The starting design was a 115-residue nanobody directed at a VCBS repeat-containing protein from Flavobacterium, of which the sequence here may be a single domain. Structures and outcomes alike were computed rather than measured, so read every change in binding as a prediction.

Target sequence: MIEKETDLNYSKVVKSFFKDNSDLEVIIKGNIDNLKESYIEVKTKTNSKKYFEEIPAQGTDGFYIADFNGDGKKDFKIVCYYMGSGLASLNVRVIYFFQKDDKKFTKISFDDKIGKNITERDLNADGNFEIITMTLQNHKNHNYWLFNLYNFVNENLVCVNNLMNYPIMVQYLFEENYKVTKKLTMKEMKKYELKRPKEFLIDN

Starting nanobody: EVQLVESGGGLVQAGESLRLSCAASGSTSGIDYMGWYRQPPGKQREGVAAILESGLKVYAESVKGRFAISKANAKNTVYLQMNSLRPEDTAVYYCKVFKDFAEYWGQGTQVTVSS

Computed backbone of the complex, before any changes:
Amino acid sequence: MIEKETDLNYSKVVKSFFKDNSDLEVIIKGNIDNLKESYIEVKTKTNSKKYFEEIPAQGTDGFYIADFNGDGKKDFKIVCYYMGSGLASLNVRVIYFFQKDDKKFTKISFDDKIGKNITERDLNADGNFEIITMTLQNHKNHNYWLFNLYNFVNENLVCVNNLMNYPIMVQYLFEENYKVTKKLTMKEMKKYELKRPKEFLIDN
Amino acid sequence: EVQLVESGGGLVQAGESLRLSCAASGSTSGIDYMGWYRQPPGKQREGVAAILESGLKVYAESVKGRFAISKANAKNTVYLQMNSLRPEDTAVYYCKVFKDFAEYWGQGTQVTVSS
């Protein structure tokens, strides 16, 4: 990955990304002074499109290529990190680009706490990978890591918690909150199901 | 489990520099990131800087340009070089490791910046 720090520019060329062996070029343009001018440009041999992302592309740490949704086409994922406030202050913006016909993409993006640990797994052996999100959730004045499960289905990200008894909540303990609460029931955890990940965007 | 030992804190005058060190030991494979956090007097703990496994560095806006994080990979040691220190940088500084959905914290080291 090539990074330039003047305007937070970032460029990647992926050789032979498409079935016809043509290249993919991805450009991340951050604008610290005006976040509304920040974007990701996806360029191919035949087209170019800019996708809005308000989170600065500064600190991008991941450009991943795989068939994430199991459709036989290469997709890509970008992971951006930024520092917020509080104890769980390192934030992640996860950005998927799912390849469609004609070298076009659907962009899906959302906020998370561990972009690198989002496990694309085929948990139910259906050829479509599950995406696990992790967020911080308060419940009765205690903090929990909250996990939800999703697939990319029908040009959309769909909650599939029922496949594996999600959502799952694991108590987040730190010095002032070391008091272990009673274990949450599945009924209690179900109240925290997120039909969409936090700060979800979809762009066709 | 991961154990963290910080060092390098102290009392300095405004405008001076300090270098903090944090050595990680124990089960250190698979660390997602290491970072520095601080708790000013009477305030909540806040993020200062982090360095990812890849080497990417992330800073809080208030310290960008003055502080520099670095890592000695062979030693699982992260450093925070703090330049142009200000009284508002006075805090207990904590090292953190994030690994396998868990956070591991050091005991903290006091940094006091007098005017």

Residues are numbered sequentially along each chain, without an antibody numbering scheme. The nanobody's CDR2 lay across the target's Tyr81 and its surroundings: Leu52, Leu56 and Val58 all touched that ring, and Ser54 hydrogen-bonded to target Asp61. Tyr33 of CDR1 and Ala50 of CDR2 rested on target Leu90. In CDR3, Phe98 met the target's Ile114 and Trp145, while Phe101 met its Met134 and Phe147. The binder's Lys96 and Glu103 added hydrogen bonds to the Leu87 backbone and to Tyr172, respectively, and framework Arg45 formed a salt bridge with target Glu175.

The first variant, Y33R + E53Y, ranked worse than the starting design. Binder Tyr33 had rested on target Leu90, whereas Glu53 had no consistent partner. The variant could not be placed reliably on the target, so it offered no new contacts to examine. A charged arginine is plausibly a poor neighbor for leucine, but either mutation could have been responsible.

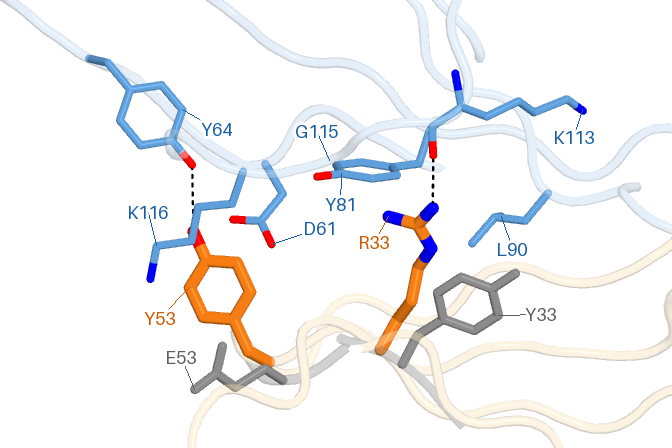
Y33R + E53Y near target Asp61, Tyr81, Leu90 and Lys116, with old side chains in gray, new ones in orange and target residues in blue. Only one of the repeated predictions is pictured each time, with dashes for its possible hydrogen bonds; the discussion ignores those that don't recur across predictions.

L52I ranked about the same as the starting design, which remained the current lead. Isoleucine preserved this CDR2 residue's contact with target Tyr81 and also reached Leu90. The two side chains match in size and hydrophobicity, and moving the branch point appeared to matter little.

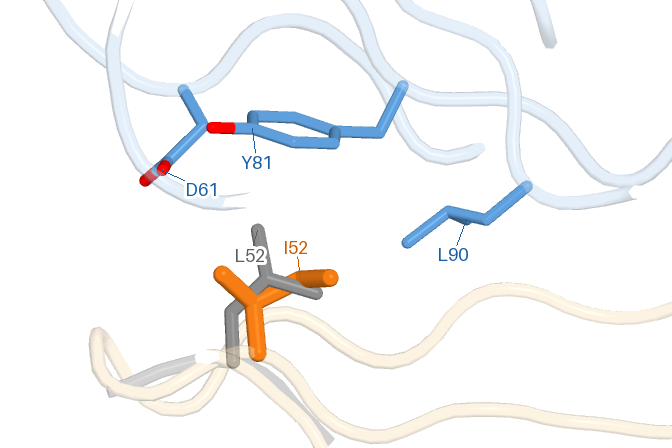
L52I with target Asp61, Tyr81 and Leu90.

With L52Y, predicted affinity decreased. Leucine had fitted against target Tyr81, but with tyrosine the model found no dependable binding arrangement. Since isoleucine was tolerated, a reasonable inference is that the space suited a medium aliphatic side chain and could not easily take a long ring with a polar tip.

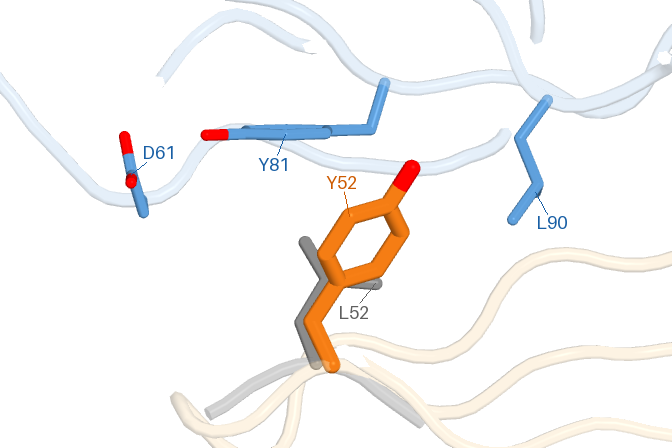
L52Y with target Asp61, Tyr81 and Leu90.

Y33L was inferior to the current lead by the score. Leucine still touched target Leu90, as tyrosine had, and the neighboring binder Asp32 gained a salt bridge with target Lys116. The contacts alone therefore did not explain the decline, although a flat aromatic ring may cover Leu90 better than a branched chain does.

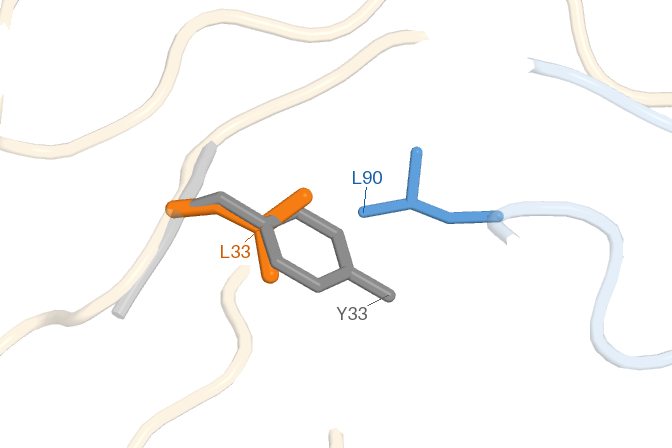
Y33L beside target Leu90.

L56F + F101Y was predicted to bind better and became the current lead. In CDR2, Phe56 kept leucine's contacts with target Gly59 and Asp61, and touched Thr60 in place of Tyr81. In CDR3, Tyr101 stayed against target Met134 and Phe147, though the backbone hydrogen bond to Trp145 was absent, as was binder Arg45's salt bridge to Glu175. A broader ring at 56 or an added hydroxyl at 101 might have improved the fit, but the gain could be assigned only to the pair.

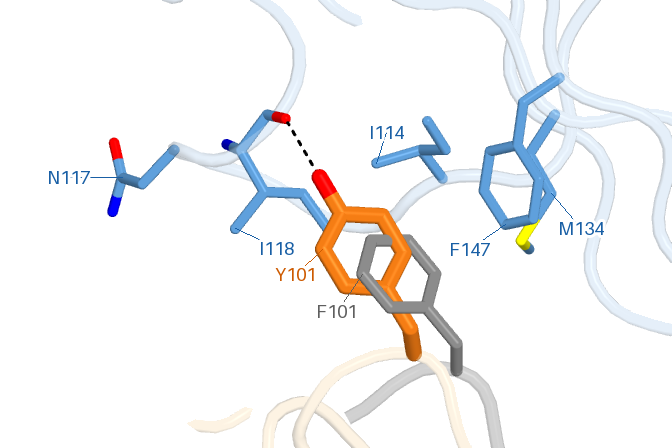
F101Y with target Ile114, Asn117, Ile118, Met134 and Phe147.

F98L + Y101F was less likely to bind, by the model. In the current lead, binder Phe98 lay against target Met134, and the shorter leucine found no lasting contact. Returning to Phe101 kept the packing with target Met134 and Phe147 and restored the backbone hydrogen bond to Trp145. The Arg45 salt bridge also returned, yet these polar interactions evidently did not offset what the two mutations cost.

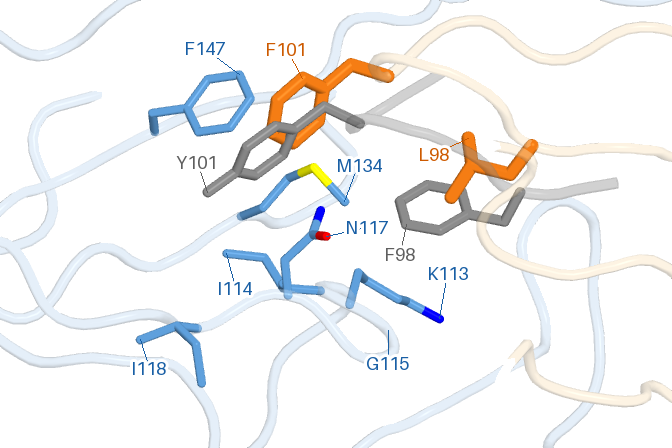
F98L + Y101F among target Lys113, Ile114, Gly115, Met134 and Phe147.

F56Y left predicted affinity essentially unchanged and was not carried forward. Tyrosine hydrogen-bonded to the backbone of target Gln58, retained Thr60 and Asp61, and exchanged the Gly59 contact for Tyr81. Binder Arg45 again paired with target Glu175. A new hydrogen bond often does little more than replace one made with water, which may be why the two rings performed alike.

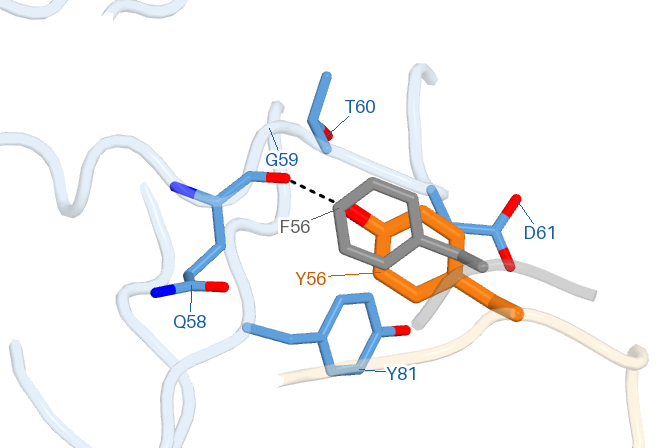
F56Y with target Gln58, Gly59, Thr60, Asp61 and Tyr81.

F98L on its own ranked worse. Once more, leucine failed to maintain the contact that phenylalanine made with target Met134, and the returning Arg45 salt bridge did not rescue it. This suggested that CDR3 needed the ring's reach at position 98. It also meant that the earlier decline with F98L + Y101F could not establish a preference for tyrosine at 101.

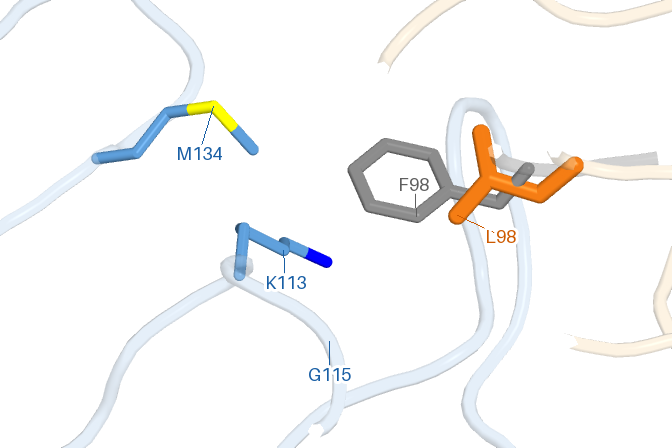
F98L near target Lys113, Gly115 and Met134.

Predicted affinity decreased with A50P. Binder Ala50 had only grazed target Met83 and Leu90, while proline pressed against both, and binder Asn83 picked up a contact with target Ile2. The added packing did not account for the result. Proline restricts the backbone and removes an amide hydrogen, so it may have strained the strand leading into CDR2.

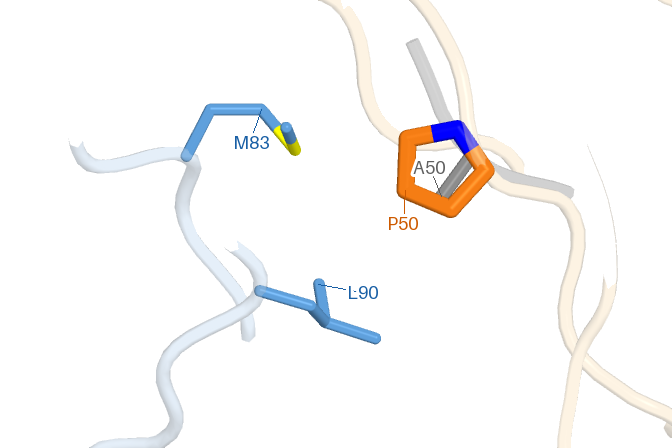
A50P with target Met83 and Leu90.

E103D was superior by the score and joined L56F and F101Y in the current lead. Like glutamate, aspartate both hydrogen-bonded to target Tyr172 and packed against it, so the contacts gave no direct explanation. Aspartate is one methylene shorter and less flexible, and it may have held its carboxylate in place with less loss of freedom.

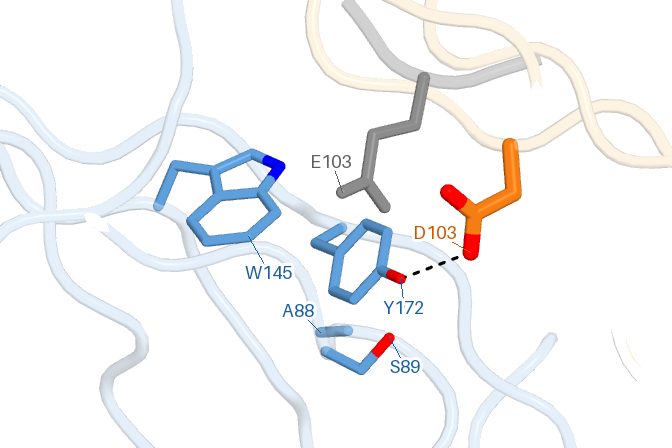
E103D with target Ala88, Ser89, Trp145 and Tyr172.

G30Y + D103E was predicted to bind worse. Binder Gly30 had formed a backbone hydrogen bond with target Lys116, whereas Tyr30 made no persistent contact. Glu103 retained Tyr172, touched target Ala88 and hydrogen-bonded to the Ser89 backbone, while binder Tyr37 reached target Met83. Despite these additions, the result agreed with the earlier preference for aspartate, though losing glycine's backbone freedom in CDR1 may also have contributed.

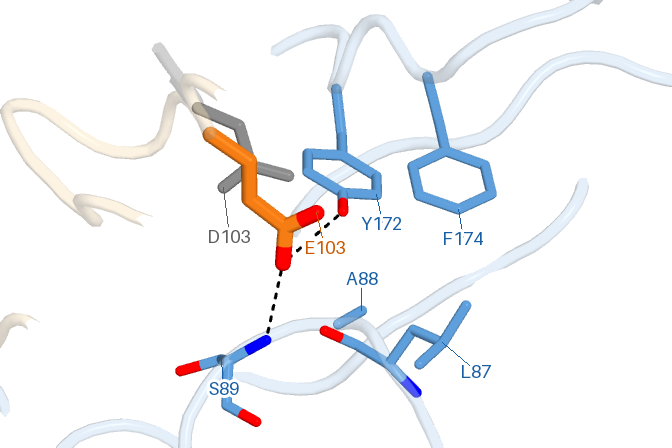
D103E with target Leu87, Ala88, Ser89, Tyr172 and Phe174.

D32H + V58H ranked far worse. In the current lead, binder Asp32 formed a salt bridge with target Lys116, and Val58 nestled against target Tyr82, Met83 and Leu90. The double variant yielded no trustworthy model of the complex. It removed a negative charge and put a larger, polar ring into a hydrophobic patch, and this comparison could not separate the two effects.

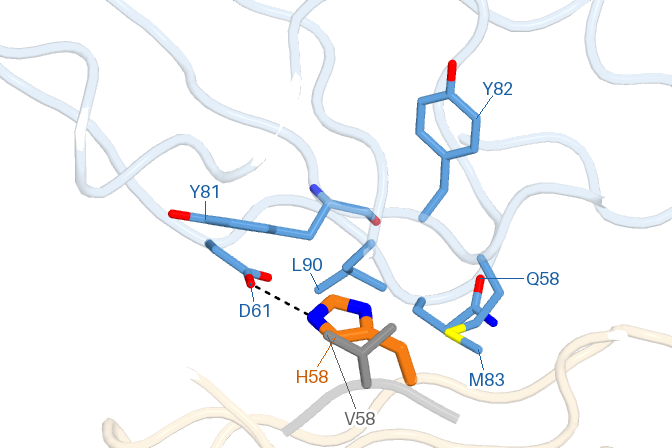
V58H with target Asp61, Tyr81, Tyr82, Met83 and Leu90.

D103R was far less likely to bind, by the model. Aspartate's hydrogen bond and packing with target Tyr172 gave way to a complex too uncertain to interpret. Arginine is much longer, carries the opposite charge and cannot accept a hydrogen bond through its side chain, so it was probably a poor substitute for a carboxylate beside that tyrosine.

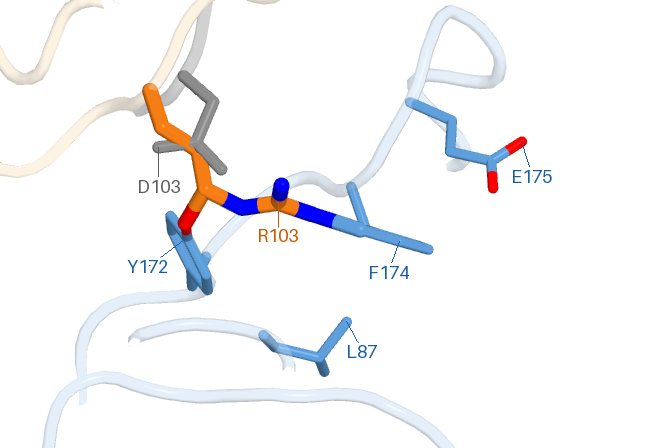
D103R near target Leu87, Tyr172, Phe174 and Glu175.

Y33V + Y101V was inferior by the score. Val33 touched target Leu90 and Ile114, just as Tyr33 did in the current lead. Val101 kept the backbone hydrogen bond and packing with target Trp145 that Tyr101 now showed, but it no longer reached Met134 or Phe147. Exposing that hydrophobic surface was a plausible cost, although the ring at 33 was removed at the same time.

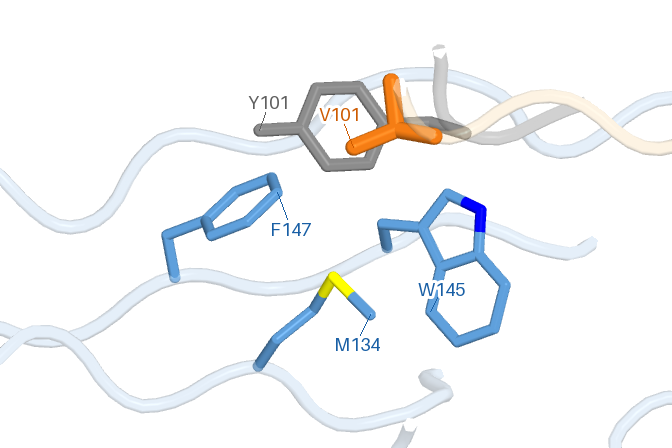
Y101V with target Met134, Trp145 and Phe147.

With D103P, the nanobody was predicted to bind worse. Proline still leaned on target Tyr172 but could not reproduce aspartate's hydrogen bond, and binder Tyr101 lost touch with target Phe147. Packing alone thus seemed insufficient at 103, and the rigid residue may also have shifted the nearby part of CDR3.

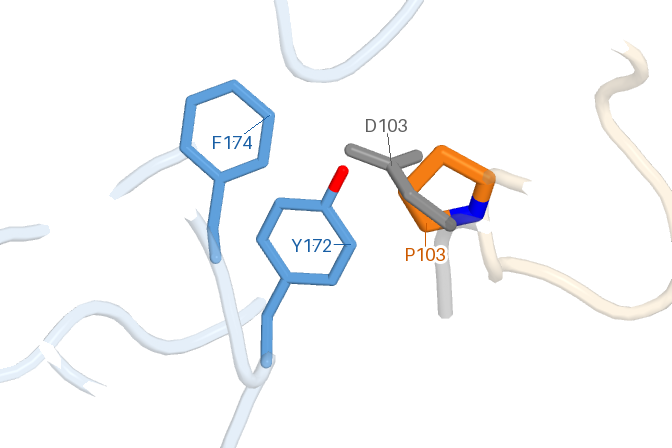
D103P with target Tyr172 and Phe174.

D32W ranked level with the current lead, so aspartate stayed. The salt bridge to target Lys116 was replaced by tryptophan packing against Gly115 and Lys116. Lysine offers a hydrocarbon stem as well as a charged tip, and either kind of interaction apparently served. Because this salt bridge was dispensable, V58H became the likelier cause of the earlier steep decline, though it was never tested alone.

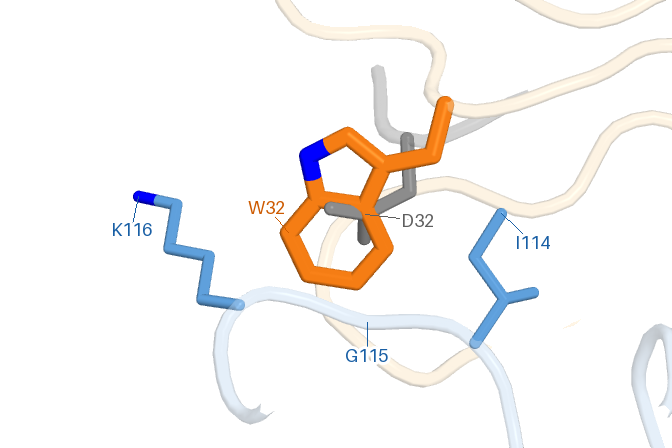
D32W with target Ile114, Gly115 and Lys116.

Y33F increased predicted affinity and was carried into the current lead. Phenylalanine remained on target Leu90 and touched Ser89 in place of Ile114. Tyrosine's hydroxyl had shown no hydrogen bond to the target, so removing it may have spared the cost of burying a polar group. Together with the poorer result for leucine, this pointed to a nonpolar aromatic ring as the preferred side chain.

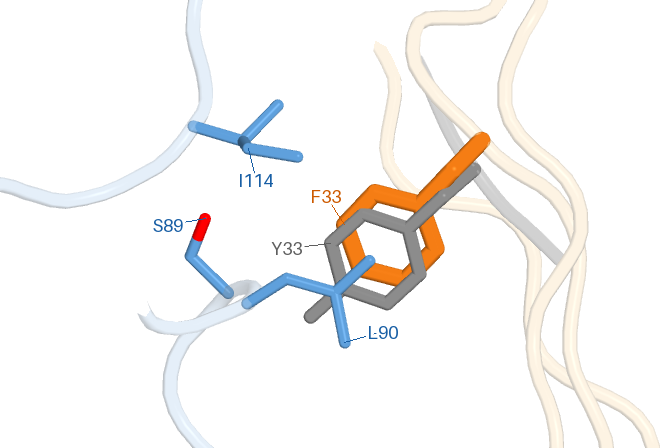
Y33F with target Ser89, Leu90 and Ile114.

L52N ranked worse. Leucine had packed against target Tyr81 and Ile114, and asparagine traded both for a hydrogen bond to Asp61. Elsewhere, binder Ala50 lost target Leu90, and Phe98 shifted from Ser89 to Ile114. The polar bond apparently could not replace the hydrophobic packing. Across the variants at 52, size and polarity both seemed to matter, with only isoleucine matching leucine.

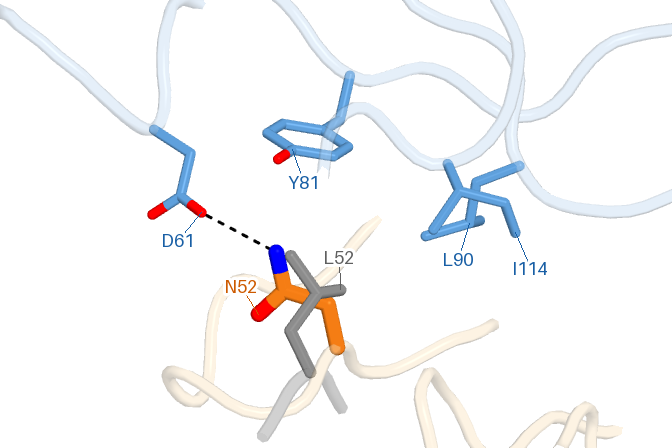
L52N with target Asp61, Tyr81, Leu90 and Ile114.

The best design overall carried Y33F + L56F + F101Y + E103D. It was predicted to bind far better than the starting nanobody, and its interface was modeled with confidence.

Final nanobody: EVQLVESGGGLVQAGESLRLSCAASGSTSGIDFMGWYRQPPGKQREGVAAILESGFKVYAESVKGRFAISKANAKNTVYLQMNSLRPEDTAVYYCKVFKDYADYWGQGTQVTVSS

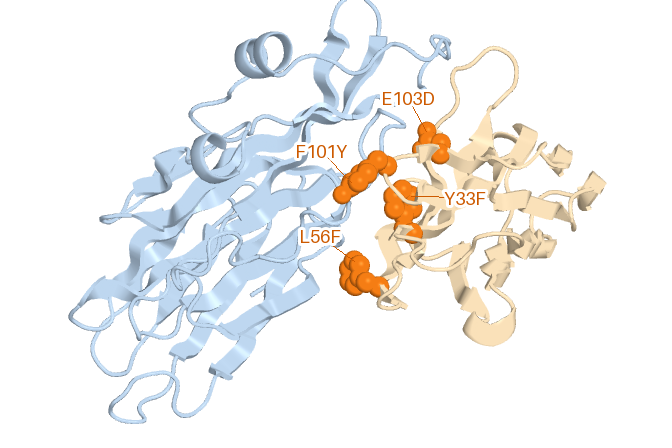
The final complex, with the target in pale blue, the binder in pale orange and the side chains that differ from the start as orange spheres.

For this target, the predictions favored closely fitted hydrophobic side chains around its Tyr81, Tyr82, Met83 and Leu90. On the binder, that meant phenylalanine at 33 and leucine or isoleucine at 52, with Ala50 and Val58 retained. Phenylalanine and tyrosine served equally at 56, beside target Asp61. Around the target's Met134, Trp145 and Phe147, the favored designs kept aromatic rings at binder positions 98 and 101, although the individual benefits of Phe56 and Tyr101 remained unresolved.

Among polar interactions, the clearest predicted preference was for a short carboxylate, binder Asp103, at target Tyr172. The final model also held target Lys116 through the binder's Gly30 backbone and salt bridges from Asp32 and Asp100, with tryptophan an acceptable alternative at 32. Binder Lys96 kept its hydrogen bond to the target's Leu87 backbone.

The predictions argued against leucine at 33 or 98, tyrosine or asparagine at 52, proline at 50 or 103, and especially arginine at 103. Histidine at 58 was suspect on the evidence of a double mutation. Extra hydrogen bonds and salt bridges did not reliably raise predicted affinity, and the favored designs were those that preserved the hydrophobic fit and refined it with modest changes in side-chain size and polarity.